The starting design was an antibody Fv modelled against a DUF3387 domain-containing protein from Lawsonella clevelandensis.

Target sequence: MTEYKPEDATILVENLAKEIDQLANDVTFAGWNSKSQGDQEVKKRLRRLLMKYQLPPVGELFEALYTYVAEHY

Starting design: VH: QVQLQQPGAELVKPGASVKLSCKASGYNFANYATHWVKQRPGHGLEWIGEINPAFGLINYNEKIQKKATLTADKSSSTAFMQLSSLTSEDSAVYYCARPDVENGMNVWGAGTTVTVSS VL: DILLTQSPAILSVSPGERVSFSCRASQSTEEFLHWYQQRTNGSPRLLIKYASESASGIPSRFSGSGSGTDFTLSINSVESEDIANYYCQQTLSESRTFGSGTKLEIK

Computed backbone of the complex, before any changes:
Amino acid sequence: MTEYKPEDATILVENLAKEIDQLANDVTFAGWNSKSQGDQEVKKRLRRLLMKYQLPPVGELFEALYTYVAEHY
Amino acid sequence: QVQLQQPGAELVKPGASVKLSCKASGYNFANYATHWVKQRPGHGLEWIGEINPAFGLINYNEKIQKKATLTADKSSSTAFMQLSSLTSEDSAVYYCARPDVENGMNVWGAGTTVTVSS
Amino acid sequence: DILLTQSPAILSVSPGERVSFSCRASQSTEEFLHWYQQRTNGSPRLLIKYASESASGIPSRFSGSGSGTDFTLSINSVESEDIANYYCQQTLSESRTFGSGTKLEIK
């Protein structure tokens, strides 16, 4: 059971937000062959980014960030 | 030098509880998740859960009966796992680990052997 | 949840031979599959991360391949120090499941 507290996440949010914005920019110019290809690459990159910050690669935060990034392609 | 230090052994009686410690050194404990893994004699590895002090995150393996309660003390850089209502099936080696799969730096304690006997 | 099945349970080979370890997942782990070595009386040691990326300090004779549901760990020339149990682990789901393990024996 995952327990996530917003105030603790805020301590690292600035760095994570910067990398999320970079990811969103990268996918805007990626030139995907299909939406399915874009979806898979975004999920892969986002999960690895979350793991870099010692955060779960699945769950509520992932889904929220994926929704945000997916709007850019 | 990055290390996780665990006591070597704990002998406990059925029905009791035990609190296992995992003391971190050589890194900023508060910025990393600490994971716990169980290994019964002659068996493979079983992931118990993780605690990440930076985000106040605790995650347990939902596929096994909950025996563990994870806590952490940032001031002593120590993670703890309390195992409750012990039975002989809880006799095992319990590892703590700081897996850093992204950087390929993976740190494991030497394990604590818990023996549950009457 | 995601079950990992490793086969065979025991591999027995001679020094210098190439050996491969199989890990199959009951559903896709994407590339979130990692390989560990555990020598007798030792702690687990990360070998391969994200299916194919070598962990820090790991000898080049170890390599990994696969994605999704079928994964392989290979040792291209087995050495006596490689006697150990080998485990795969998926980290995509919250159970963080380890495989059943494969024991490597040297003839």

Every structure and binding effect described here was a computational prediction, not a measurement. Numbering is sequential along each chain, and residues not labelled heavy or light belong to the target.

The light chain faced a positively charged helix. Light E30 and light E53 formed salt bridges with R47 and R48 respectively, and light F32 lay against both arginines and M51. Heavy E102 also paired with R48. The heavy chain covered the adjoining loop: heavy N52 hydrogen-bonded to the Q54 backbone, heavy F55 rested on L12, Y53 and L55, and heavy L57 met T2 and P56.

## Heavy F55→M + heavy E102→M

The predicted effect of these mutations on binding was a large reduction. They removed an aromatic ring from the hydrophobic patch around L12 and a negative charge from beside R48. The variant could not be placed reliably on the target, and either loss could have been responsible.

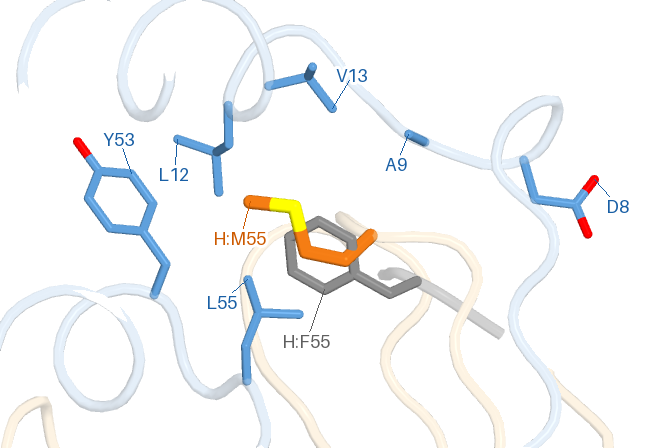
Heavy F55→M near L12, Y53 and L55, with the old side chain gray, the new one orange and target residues blue. Dashes in these pictures mark polar contacts in a single prediction; some don't hold up in repeat predictions, and the text doesn't count them.

## Heavy L57→T

For this variant, computed affinity fell relative to the parent sequence. Threonine is shorter and more polar than leucine, so it probably covered T2 and P56 less well, though no dependable binding geometry emerged to confirm this.

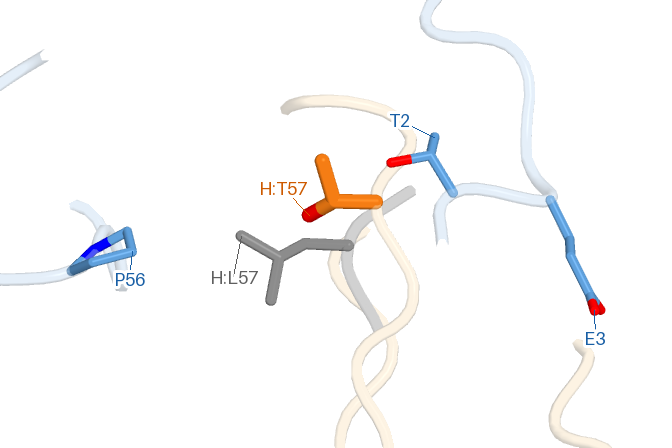
Heavy L57→T beside T2, E3 and P56.

## Heavy A33→Y + heavy F55→K

These changes left the modelled hold on the target far looser. Heavy A33 had only grazed Q54, and tyrosine may have crowded it, while lysine brought a charge to the hydrophobic patch. The variant's placement was uncertain, so both explanations remained inferences.

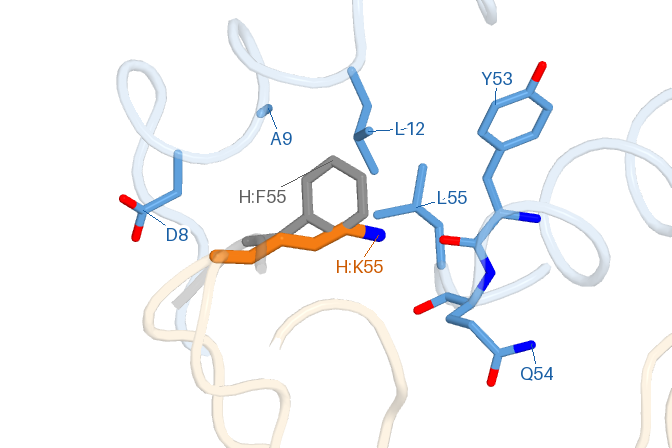
Heavy F55→K, laid onto the parent's pose, near L12, Y53 and L55.

## Light F32→M

With this mutation, the binder was expected to bind more tightly, and the variant became the parent sequence. The ring in CDR-L1 had touched R47, R48 and M51, whereas methionine lay against R47 and reached P57. A flexible hydrophobic chain may have fitted between helix and loop better than a rigid ring.

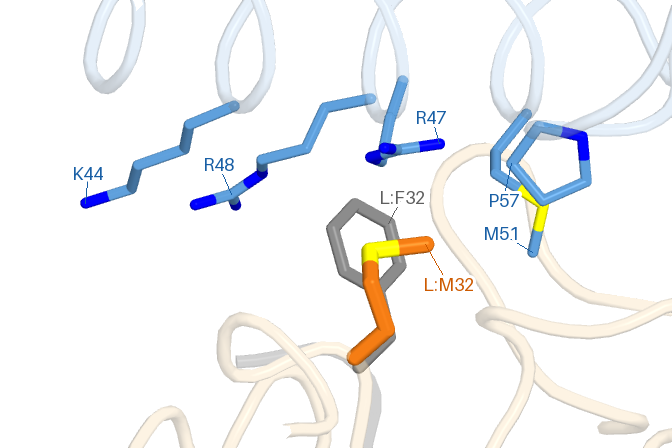
Light F32→M among R47, R48, M51 and P57.

## Heavy G56→Q + light E53→Q

According to the prediction, this variant bound worse than the parent, and its position on the target was unresolved. Glutamine kept the size of light E53 but lacked the charge that paired with R48. Heavy G56 had made no lasting contact, although replacing a glycine can strain a loop.

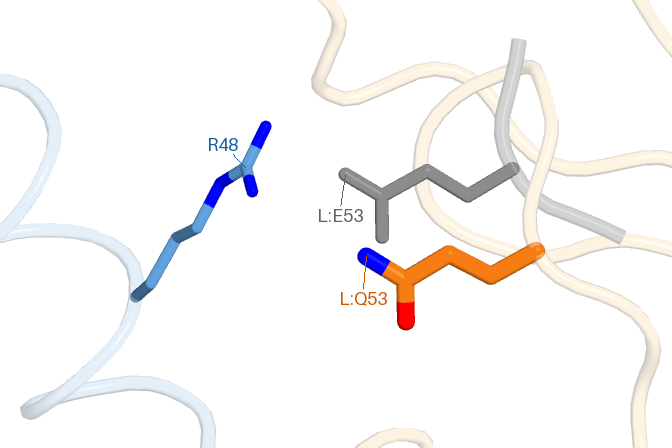
Light E53→Q beside R48.

## Heavy N103→F + light R96→K

The computed effect on binding was about neutral, and the parent was retained. Heavy F103 reached M51, where asparagine had made no stable contact, and light K96 brushed M51 instead of P56 and P57. Light E30 and light L92 gained packing on R47 and V58 respectively. The contacts did not explain why these additions brought no benefit.

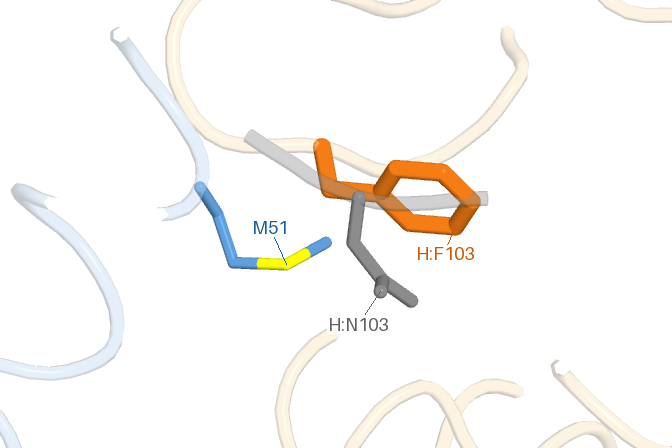
Heavy N103→F beside M51.

## Light E53→F

Predicted affinity fell sharply for this variant, which found no convincing pose. This single mutation in CDR-L2 removed a salt-bridge partner of R48. Like the glutamine variant, it suggested that the position needed a negative charge.

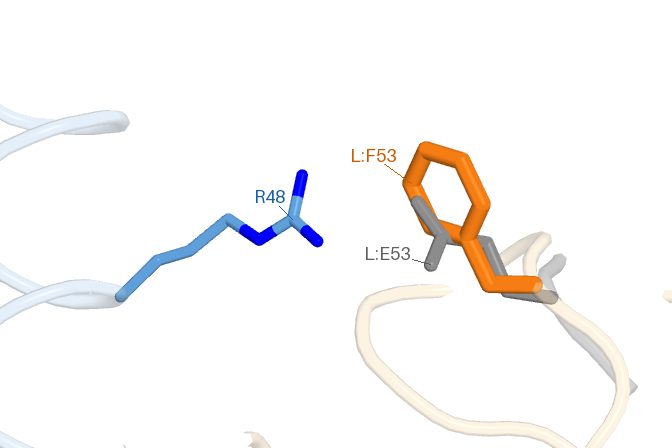
Light E53→F beside R48.

## Heavy P99→L + light T91→S

This pair tightened the modelled hold and was carried forward. Light T91 had only skimmed M51, P57 and V58, but the smaller serine settled against M51. Heavy L99 gave up proline's faint contact with Q54, while neighbouring heavy D100 gained a hydrogen bond to it. Light E30 and light L92 also gained packing on R47 and V58. The mutations may have let the CDR3 loops seat better, but neither was tested alone.

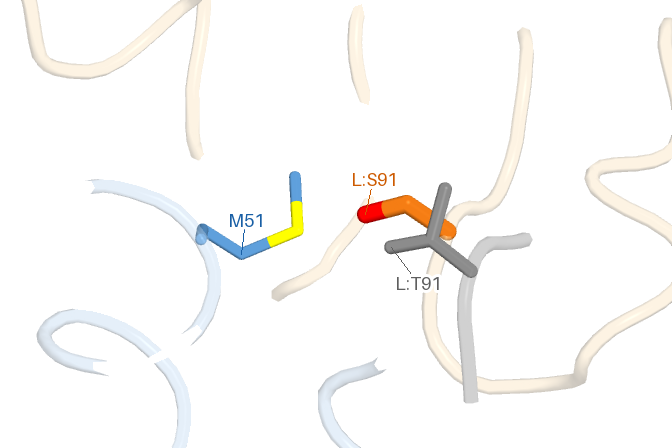
Light T91→S beside M51.

## Heavy L57→F + light E30→V

With these mutations, the binder was expected to bind less tightly. Light V30 still touched R47 but could not form the salt bridge. Heavy F57 met M1 instead of brushing L55 and P56, the binder shifted, and light L92 lost R47. Lost charge pairing and added bulk were both plausible causes.

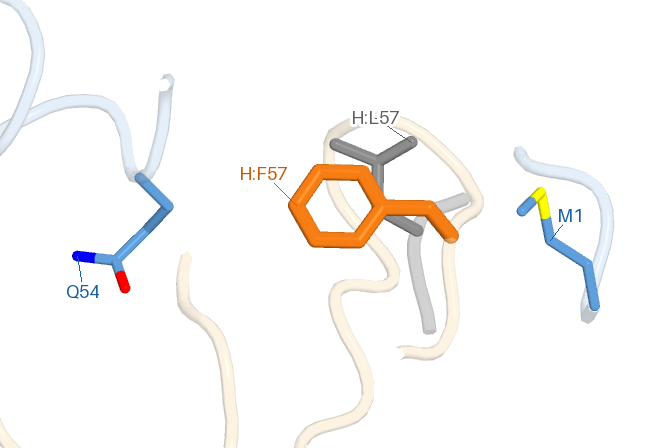
Heavy L57→F near M1 and Q54, with the old binder laid onto the new pose.

## Heavy N28→Y + heavy N52→Y

This variant was predicted to bind about as well as the parent and was not kept. Heavy Y52 traded the backbone hydrogen bond at Q54 for one at Y53 and leaned on L12, Q54 and L55. Heavy D100 lost its bond to Q54, and heavy Y28 lost asparagine's slight contact with D8. Gains and losses may have cancelled.

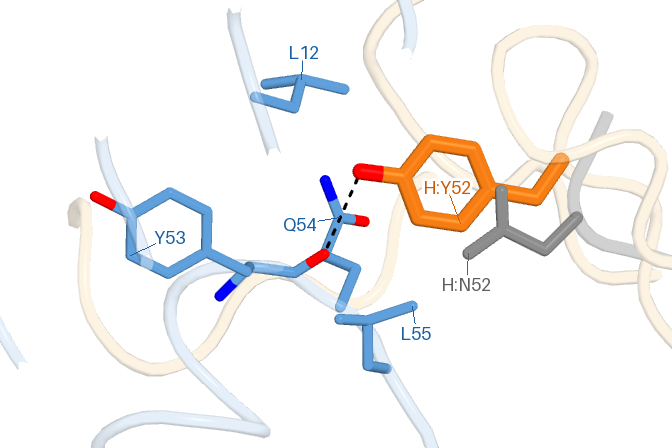
Heavy N52→Y among L12, Y53, Q54 and L55.

## Heavy N28→I + heavy A30→I

The modelled effect on binding was a reduction. Neither isoleucine in CDR-H1 engaged the target consistently, and heavy K74 lost its contact with Y4. The extra hydrophobic bulk apparently found no surface to cover.

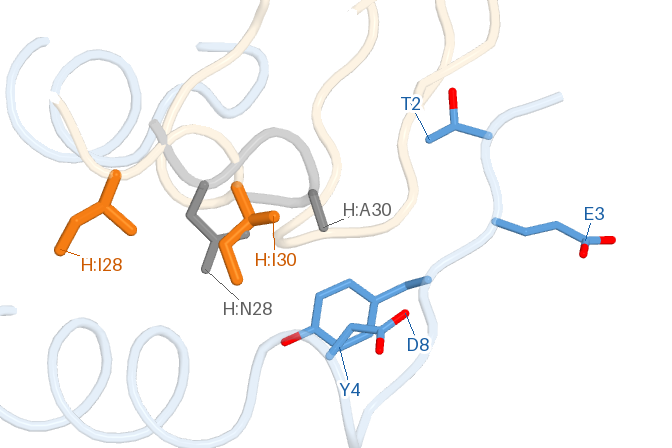
Heavy N28→I + heavy A30→I near T2, Y4 and D8.

## Heavy V101→I + light R96→W

Computed affinity rose for this variant, making it the parent sequence. Both old side chains had only grazed M51, and both larger hydrophobic replacements packed against it. The binder shifted, and heavy E102 regained its salt bridge with R48. In exchange, heavy K74 left Y4, heavy D100 lost Q54, and positively charged light K49 came near R48. Better burial of M51 plausibly outweighed these costs.

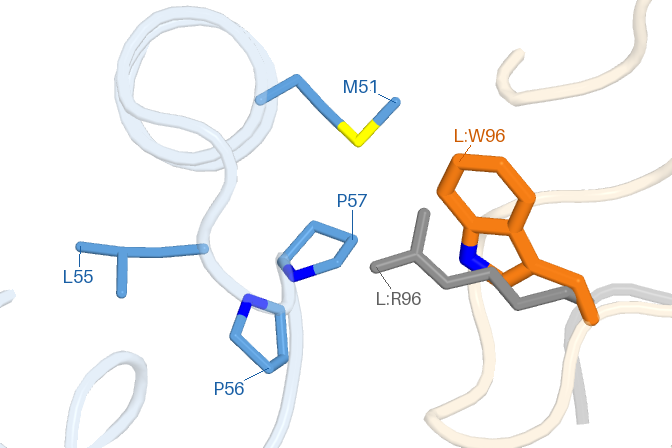
Light R96→W near M51, P56 and P57.

## Heavy N106→D

This change made the predicted hold much looser, although neither side chain kept contact with the target. The binder moved: heavy N31 left L12, heavy Y32 left Q54, and heavy N52 lost its backbone hydrogen bond. Heavy F55 gained Y53 and heavy I101 gained K52, evidently too little to compensate. The new charge may have disturbed CDR-H3 from within.

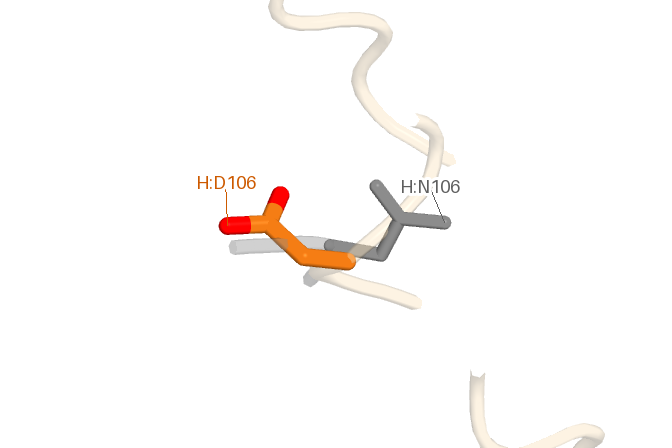
Heavy N106→D, with the old binder laid onto the new pose and no target residue close enough to draw.

## Heavy N31→D

With this mutation, the binder was expected to bind about as tightly, and the parent stood. Asparagine had rested on L12, while aspartate only brushed L12 and Q54. That contact probably contributed little.

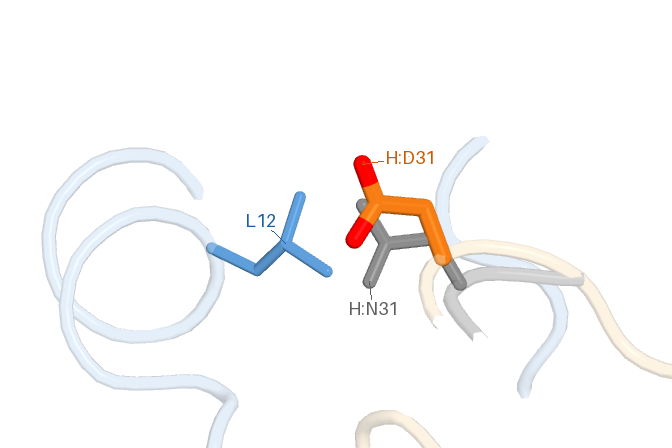
Heavy N31→D beside L12.

## Heavy A54→G + light W96→R

The prediction had this variant binding worse than the parent. Heavy G54, like alanine, touched the target only faintly. Arginine at light 96 gave up M51 for glancing contacts with P56 and P57. As the binder shifted, light S91 lost M51, and packing on both target arginines diminished, despite new contacts with Y4 and Y53 and a salt bridge from light E31 to R48.

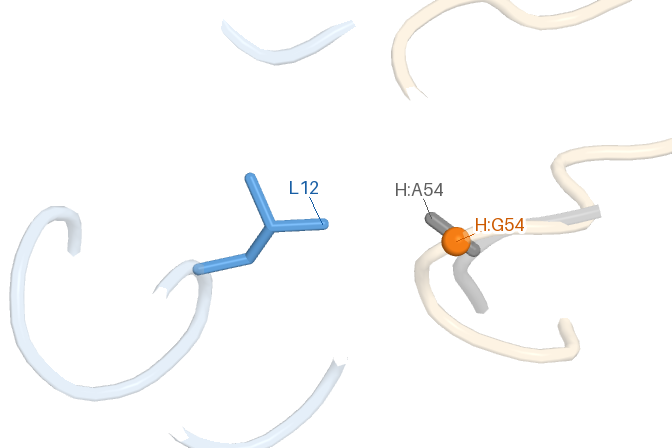
Heavy A54→G beside L12.

## Light T29→V + light W96→R

The computed effect on binding was a reduction. Light 29 stayed out of steady contact either way. Light R96 again left M51, the binder moved, and light S91 lost M51 too. Two variants sharing this pattern pointed to the value of tryptophan, although neither isolated it.

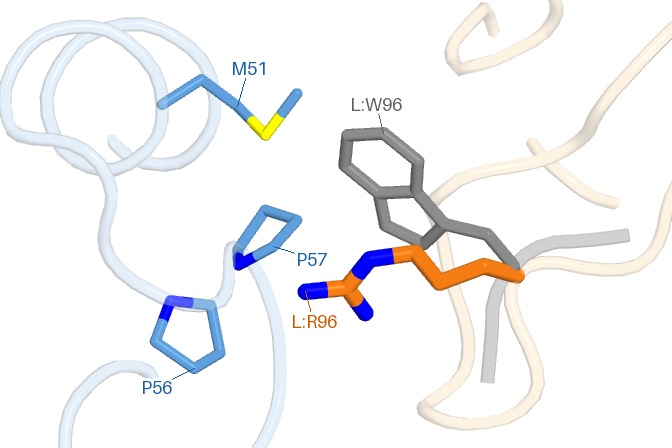
Light W96→R near M51, P56 and P57.

## What the predictions favored

The best design carried light F32→M + heavy P99→L + light T91→S + heavy V101→I + light R96→W. It was predicted to bind far better than the start, with moderate confidence in its interface.

Final design: VH: QVQLQQPGAELVKPGASVKLSCKASGYNFANYATHWVKQRPGHGLEWIGEINPAFGLINYNEKIQKKATLTADKSSSTAFMQLSSLTSEDSAVYYCARLDIENGMNVWGAGTTVTVSS VL: DILLTQSPAILSVSPGERVSFSCRASQSTEEMLHWYQQRTNGSPRLLIKYASESASGIPSRFSGSGSGTDFTLSINSVESEDIANYYCQQSLSESWTFGSGTKLEIK

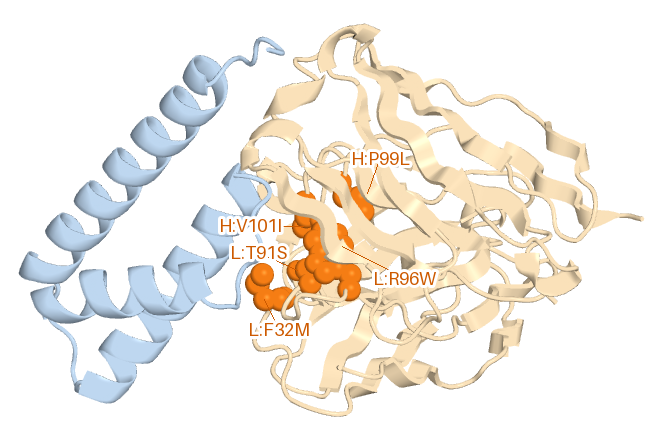
The final complex, with the target pale blue, the binder pale orange and mutated side chains as orange spheres.

The predictions favored enclosing M51 with methionine at light 32, a small serine at light 91, tryptophan at light 96 and isoleucine at heavy 101. They favored acidic partners for the basic helix, most clearly light E53 for R48. Heavy E102 also paired with R48, light E30 with R47 and light E31 with K44. On the heavy side, they favored keeping heavy F55 against L12 and L55, heavy L57 against P56, and a hydrogen-bonding side chain at heavy 52 for the target backbone.

The changes to avoid, on this computed evidence, were neutralizing the acidic partners, placing charge at heavy 55 or heavy 106, shortening heavy 57, returning light 96 to arginine, and adding hydrophobic bulk where it met no target surface.